Scientist: The target is a colicin D immunity protein domain-containing protein from an unclassified Bradyrhizobium.

Target sequence: MNPIDEIRGLLTKILREPSSRKETVKEFERYYGGIGTIARRSIGGDVLDILDDLVYDLAFYVPDPATRAQDPSYYGDERLVKEVDVALRLLSQAGIVVPLGQR

Starting nanobody, numbered sequentially: QVQLQESGGGSVQAGGSLKLSCAASGRKARGVVIGWFRQAPGQDREFVATIDLRGDTDYADSVKGRFTISRDNAKNTGYLQMNSLKPEDTAVYYCAAKHGAGNRDEDTYDYWGQGTQVTVSS

A model of the two together, with the target as the first chain:
Amino acid sequence: MNPIDEIRGLLTKILREPSSRKETVKEFERYYGGIGTIARRSIGGDVLDILDDLVYDLAFYVPDPATRAQDPSYYGDERLVKEVDVALRLLSQAGIVVPLGQR
Amino acid sequence: QVQLQESGGGSVQAGGSLKLSCAASGRKARGVVIGWFRQAPGQDREFVATIDLRGDTDYADSVKGRFTISRDNAKNTGYLQMNSLKPEDTAVYYCAAKHGAGNRDEDTYDYWGQGTQVTVSS
Repeated sequence: MNPIDEIRGLLTKILREPSSRKETVKEFERYYGGIGTIARRSIGGDVLDILDDLVYDLAFYVPDPATRAQDPSYYGDERLVKEVDVALRLLSQAGIVVPLGQR
Repeated sequence: QVQLQESGGGSVQAGGSLKLSCAASGRKARGVVIGWFRQAPGQDREFVATIDLRGDTDYADSVKGRFTISRDNAKNTGYLQMNSLKPEDTAVYYCAAKHGAGNRDEDTYDYWGQGTQVTVSS
């Protein structure tokens, strides 16, 4: 369907399915990073900004505790869930907000 | 903005070794996936290896077991250790970077180095 529905599905899966969470984060990174120029135009600038910020932050998600201890900027599942939940809420607000220039 | 500076290229005999470096700098250099691609004269550029911030790697089949990609996250620098070099490894080697997941498709990489020549004599 449209890329936003696929993305929301992947982000929701990260929240709901802890056992596959690392793999689902990688799947989201691959899906979003592979979106072509035409599809990116259909997404919209505000949504792209939200997703670009999330992808940047997700690079620092490190589920392995030994590797995570190597740098204080690395984080685990607790912060991952918070970051993904915030992104989903911002996406809903961007999707709900009708531009005032609708006149 | 990410800038990439390659080093370590040169000439070696077949069976020899070289280590390439790629230093990433700039506002968004932390967290980039670092990749290596190569291009021999008259051929398309081909994927060699990639490594993300988490240390997850991928290699082209032609280099598995001979090349090792690594990184020093404190320095934002990636390395490509090339062992058991063959004449067919002769190419210009390019460092590339992107955010998100590693990918074999060069078109997904936003930032590119100038390239460094590797020449392997028989």

Colleague: All structures and outcomes here come from computation, not from measurement.

Scientist: How would the binder fare with G100S?

Colleague: Likely worse than the starting design. Gly100 in CDR3 only grazes the target's Glu29 and Val55, and with serine the binder cannot be placed reliably. The loop may need glycine's small size or backbone freedom.

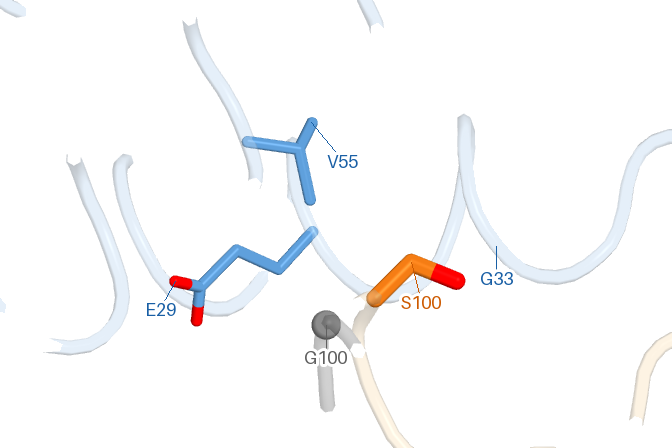
G100S near target Glu29, Gly33 and Val55, with the old side chain gray, the new one orange and target residues blue. Each close-up shows one of several predicted models, with close polar atoms joined by dashes; some don't hold up in repeat predictions, and the text doesn't count them.

Scientist: Does L53R move predicted binding up, down or neither?

Colleague: Neither. Leu53 in CDR2 rests against target Phe60, whereas arginine lies against Ala59 and hydrogen bonds to its backbone. Binder Asp107 gains hydrogen bonding to target Thr37, but binder Arg54 loses its bond to target Leu58. These may cancel out, and leucine stays.

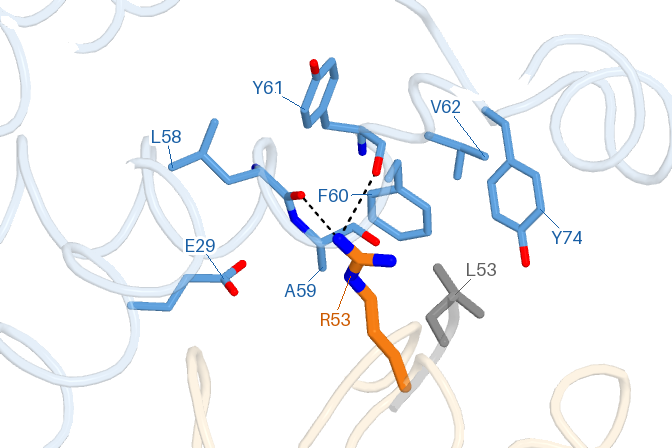
L53R near target Leu58, Ala59 and Phe60.

Scientist: Does D58N strengthen predicted binding?

Colleague: No, it stays about the same. Neither side chain at this CDR2 position keeps steady contact with the target, so the charge probably matters little. The starting design remains the current lead.

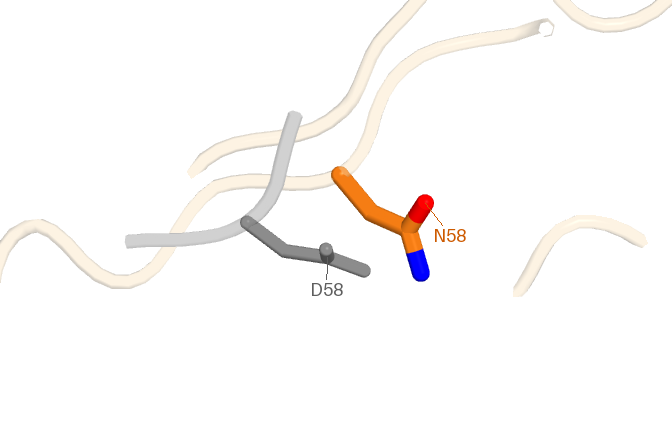
D58N, with no target residue close enough to draw.

Scientist: Does N103F favor binding or disfavor it?

Colleague: It favors it in the prediction, and joins the current lead. Asn103 in CDR3 has no stable partner, but phenylalanine settles against the target's Arg30, Gly33 and Gly34. Glycines leave a helix surface exposed, which plausibly suits a flat, nonpolar ring. The backbone of binder Gly102 also gains a hydrogen bond to target Arg30.

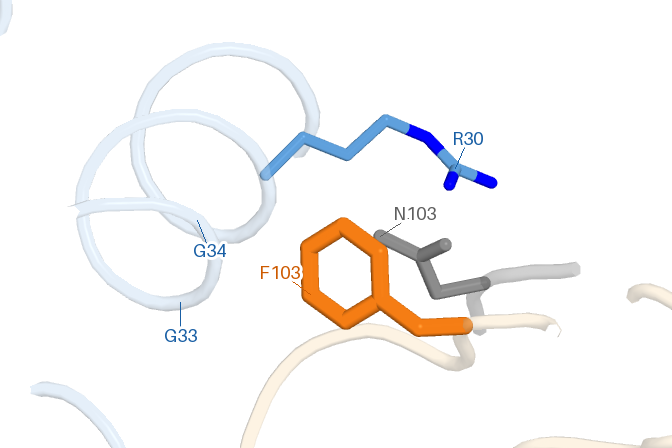
N103F beside target Arg30, Gly33 and Gly34.

Scientist: How would R54T compare with the current lead?

Colleague: Likely worse. Arg54 in CDR2 forms a salt bridge with target Glu29 and hydrogen bonds to the backbone of Leu58 and Tyr61. Threonine, short and uncharged, merely brushes target Val62, and binder Gly102 loses its new bond. We keep arginine.

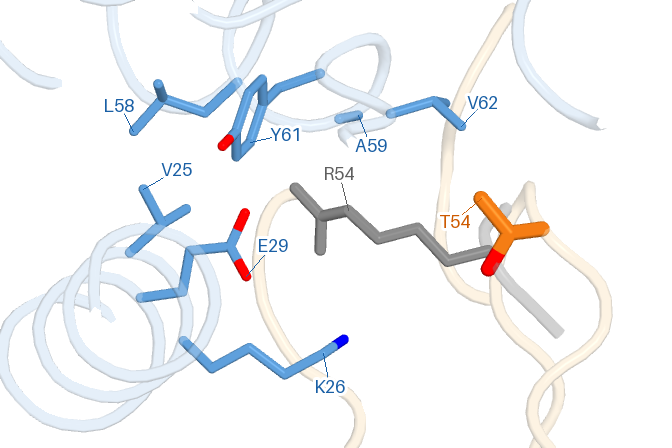
R54T near target Glu29, Leu58, Tyr61 and Val62.

Scientist: Up, down or flat for H99Y?

Colleague: Predicted binding is flat, so histidine stays. His99 in CDR3 leans on target Tyr56, while tyrosine meets target Asp52 in a shifted pose. Binder Arg27 and Lys28 gain salt bridges to target Asp49, and Lys28 also to Asp53. However, binder Arg30 loses the target's Phe60, Asp71 and Ser73, which looks like an even trade.

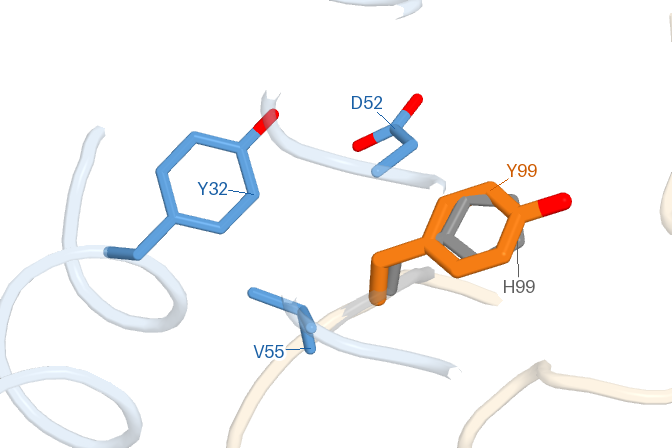
H99Y near target Tyr32, Asp52 and Val55, with the old binder laid onto the new pose.

Scientist: Is G31P expected to strengthen binding?

Colleague: No, predicted binding gets far weaker. Gly31 in CDR1 lightly touches target Ala59 and Phe60, and proline leaves no trustworthy pose. Its ring may crowd that surface or restrict the loop's backbone. Glycine stays.

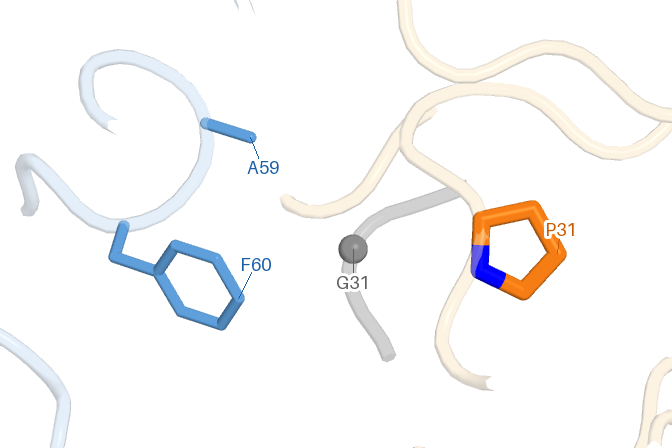
G31P near target Ala59 and Phe60, with the variant laid onto the earlier design's pose.

Scientist: Do the predictions favor H99L?

Colleague: They disfavor it. Leucine keeps histidine's contact with target Tyr56 and adds Asp52, while binder Lys28 and Lys98 gain target Asp53 and Gly33, respectively. But binder Asp56 loses its salt bridge to target Lys26, and binder Leu53 and Asn73 lose target Tyr74. Those distant losses may outweigh the gains, and the current lead stands.

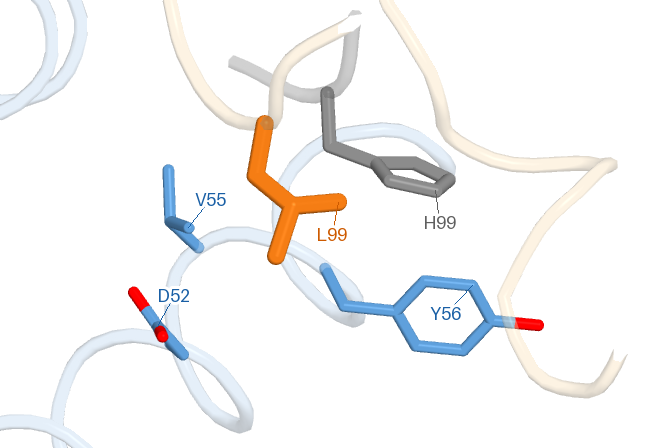
H99L beside target Asp52, Val55 and Tyr56.

Scientist: How would a design carrying L53P fare?

Colleague: Likely better, and it becomes the current lead. Leucine touches target Ala59, Phe60 and Tyr74 in the preceding lead. Proline keeps Ala59 and Phe60, and its backbone hydrogen bonds to Tyr74. Binder Arg54 gains target Ala59, and target Asp71 trades binder Arg30 for framework Asn73. A small adjustment in how CDR2 sits may help.

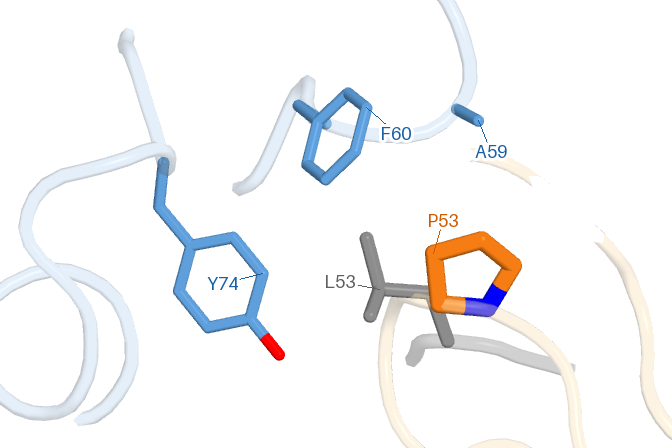
L53P beside target Ala59, Phe60 and Tyr74.

Scientist: Which way does P53E move predicted binding?

Colleague: It stays flat, so proline remains. Glutamate keeps target Ala59 but loses Phe60 and Tyr74, and brings its negative charge near Glu29. Binder Arg54 and Asn73 also lose contacts, though binder Arg30 regains target Asp71. The contacts hardly explain this tolerance, but proline's rigidity seems dispensable.

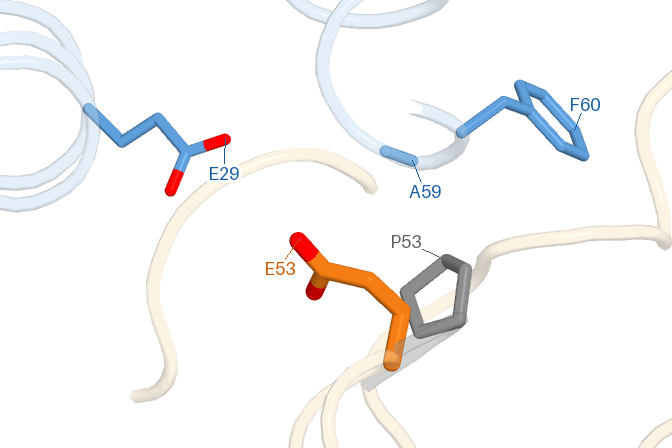
P53E near target Glu29, Ala59 and Phe60.

Scientist: Does K98V strengthen binding?

Colleague: Yes, according to the prediction, and it is carried forward. Neither lysine nor valine at this CDR3 position steadily touches the target, so the effect is presumably indirect. Binder Asp52 gains a salt bridge to target Lys26, although binder Arg54 also nears that positive charge and Phe103 loses target Gly34.

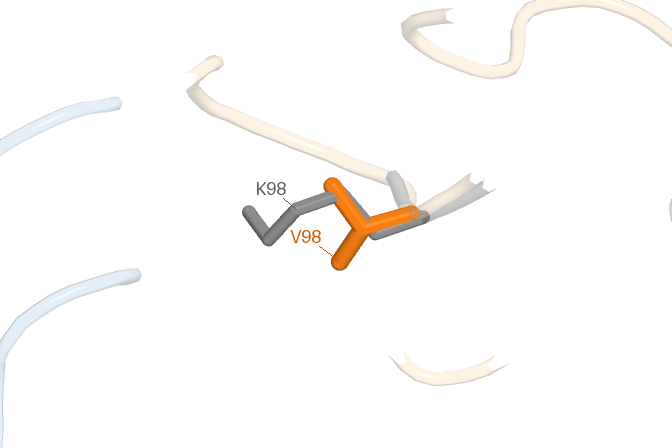
K98V, with no target residue close enough to draw.

Scientist: Is D52G favorable or unfavorable?

Colleague: Unfavorable in the model, so aspartate stays. Glycine removes this CDR2 salt bridge to target Lys26, and binder Pro53 loses target Phe60 and Tyr74. Binder Arg30 and Phe103 recover target Asp71 and Gly34, respectively, which apparently does not compensate.

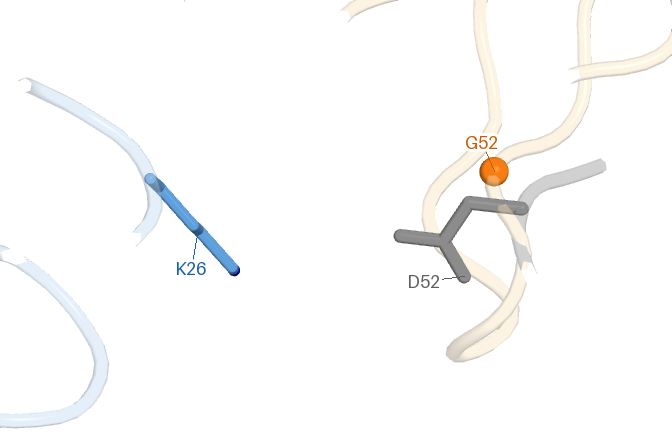
D52G near target Lys26.

Scientist: How would R30N do against the current lead?

Colleague: Likely better, and it takes over as the lead. The binder's Arg30 in CDR1 lies against target Phe60, while the shorter asparagine sits against Tyr56 and hydrogen bonds to it. Binder Lys28 gains a salt bridge to target Asp53. This new CDR1 arrangement seems to outweigh binder Pro53 losing target Phe60 and His99 loosening from Tyr56.

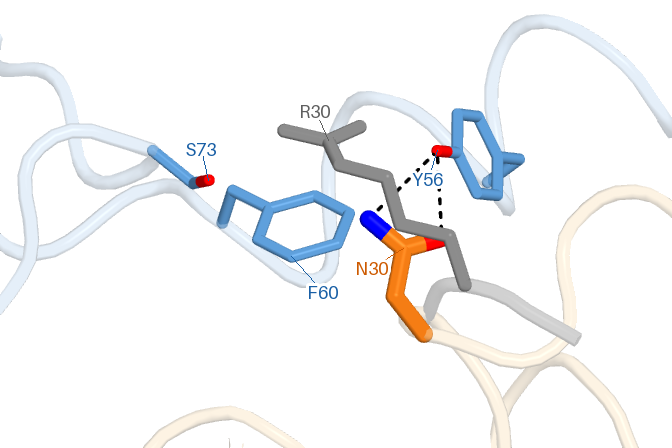
R30N near target Tyr56, Phe60 and Ser73.

Scientist: Is F103Y up, down or flat?

Colleague: Down, in the prediction. Phenylalanine covers target Arg30 and Gly33. Tyrosine keeps Arg30 and hydrogen bonds to its backbone, but loses Gly33. The hydroxyl may pull the ring off the surface it fits best, and phenylalanine stays.

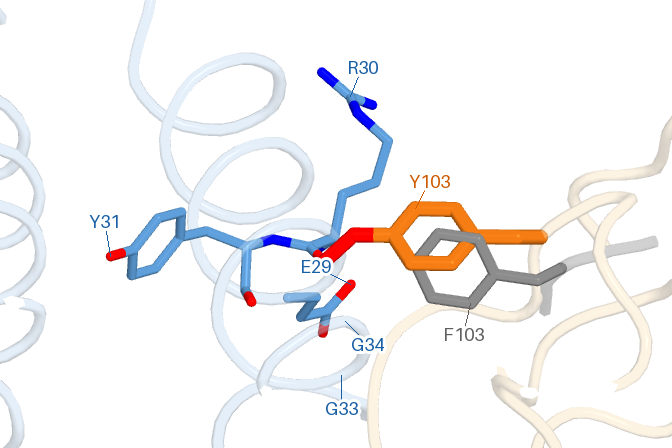
F103Y beside target Arg30, Gly33 and Gly34.

Scientist: Does H99V strengthen predicted binding?

Colleague: No, it gets far weaker, and histidine stays. His99 now only skims target Val55 and Tyr56. Valine sits more firmly against Tyr56, while binder Asn73 loses its hydrogen bond to target Tyr74. That hardly explains so large a drop. Since tyrosine is tolerated and leucine is not, the loop may prefer an aromatic ring here.

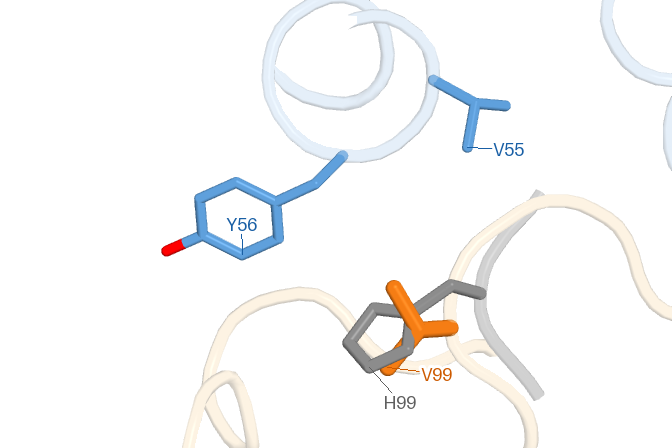
H99V beside target Val55 and Tyr56.

Scientist: Does R54N favor or disfavor binding?

Colleague: It is predicted to disfavor it strongly. Arg54 pairs with target Glu29, bonds to the Leu58 and Tyr61 backbone and lies along Ala59 and Val62. With asparagine, no dependable pose emerges. Like threonine, it probably lacks the necessary reach and charge, so arginine stays despite nearby target Lys26.

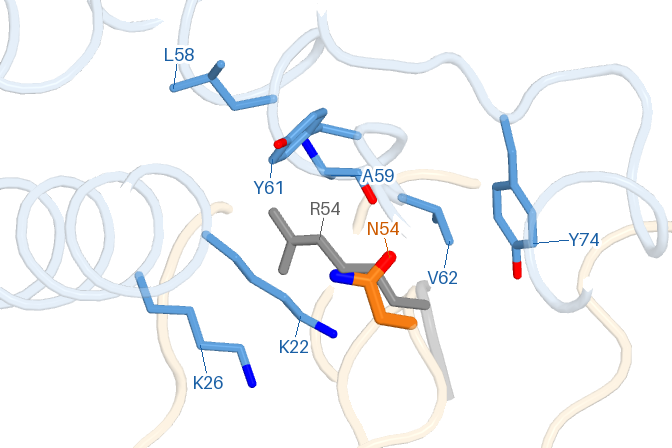
R54N near target Lys26, Leu58, Ala59, Tyr61 and Val62.

Scientist: How would the binder fare with D52Q?

Colleague: Likely far worse, so the current lead holds. Neutral glutamine loses aspartate's salt bridge to target Lys26 and finds no steady replacement. Binder Asp56 also loses its bridge to target Lys22. Together with the glycine result, this suggests that negative charge matters here.

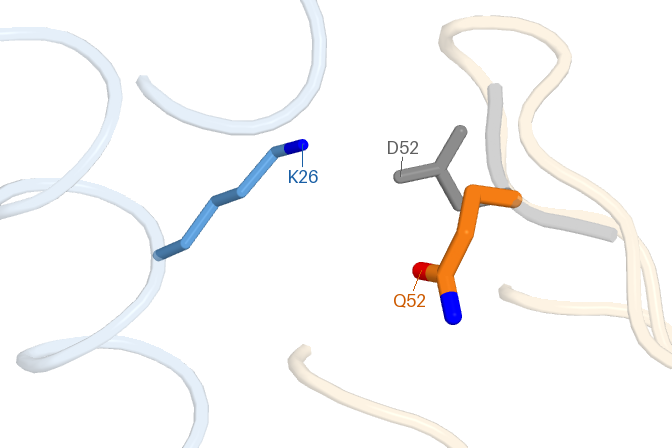
D52Q near target Lys26.

Scientist: Does K28N send binding up, down or nowhere?

Colleague: Predicted binding goes down, and we keep lysine. At this CDR1 position, asparagine still touches target Tyr56 but cannot form lysine's salt bridge to Asp53. Binder Asn30 also loses Tyr56, though His99 regains it. Lysine's charge may help hold the loop in place.

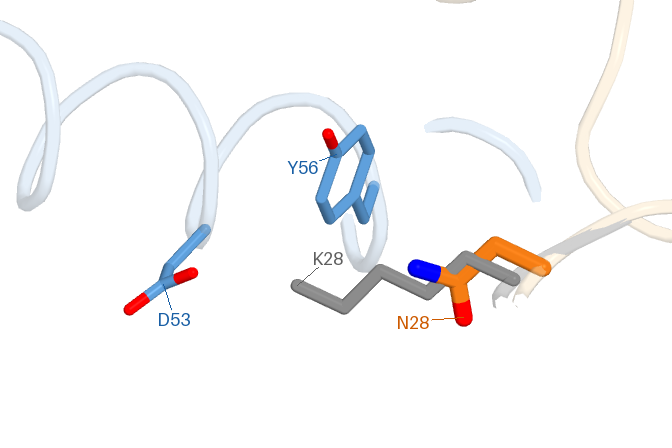
K28N near target Asp53 and Tyr56.

Scientist: Should D56Y strengthen binding?

Colleague: No, it is expected to weaken it, so aspartate stays. Asp56 in CDR2 forms salt bridges with target Lys22 and Lys26, whereas tyrosine only lies against them. Binder Asp52 loses target Lys26 and Arg54 loses its bond to Tyr61, although Asn30 gains Phe60. Ring contact seems a poor substitute for charge pairing here.

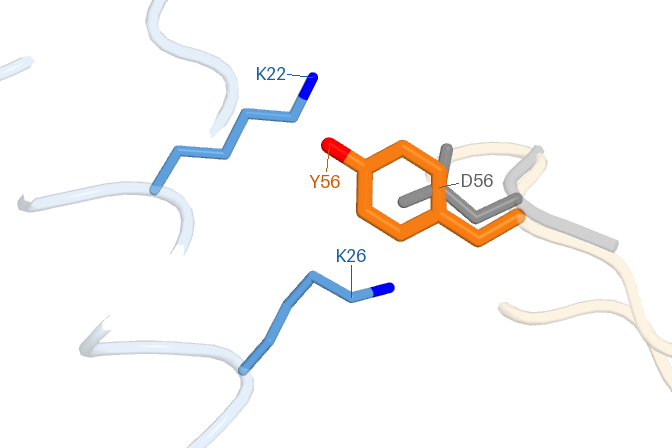
D56Y beside target Lys22 and Lys26.

Scientist: Which design is best overall?

Colleague: The one carrying R30N+L53P+K98V+N103F. It is predicted to bind far better than the start, with a confidently modeled interface.

Its sequence is: QVQLQESGGGSVQAGGSLKLSCAASGRKANGVVIGWFRQAPGQDREFVATIDPRGDTDYADSVKGRFTISRDNAKNTGYLQMNSLKPEDTAVYYCAAVHGAGFRDEDTYDYWGQGTQVTVSS

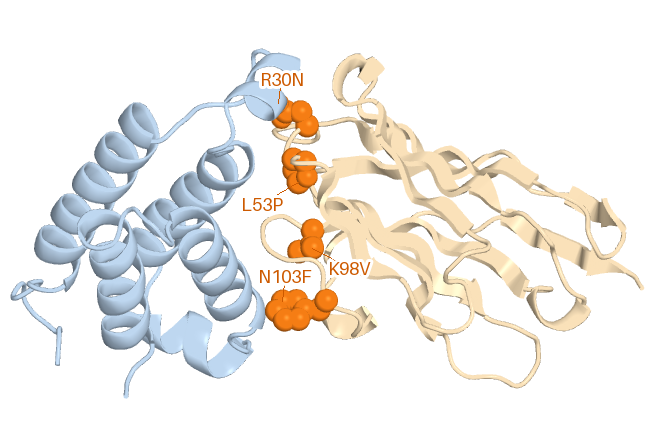
The whole final complex, with the target pale blue, the binder pale orange and side chains that differ from the start as orange spheres.

Scientist: What does this target want from a binder?

Colleague: The predictions favor matched charges in CDR2. Binder Arg54 reaches target Glu29 and the backbone of Leu58 and Tyr61, while binder Asp52 and Asp56 face target Lys26, with Asp56 also reaching Lys22. In CDR1, they favor positive Lys28 opposite target Asp53 and small, polar Asn30 against target Tyr56. In CDR3, they favor nonpolar Phe103 over target Arg30 and Gly33, with valine at 98 apparently helping indirectly.

Binder position 53 is more forgiving: proline beside target Ala59 and Tyr74 improves on leucine, but glutamate does about as well. The predictions argue against removing the charge at binder positions 28, 52, 54 or 56, adding a hydroxyl to Phe103, putting leucine or valine at 99, or replacing Gly31 with proline or Gly100 with serine.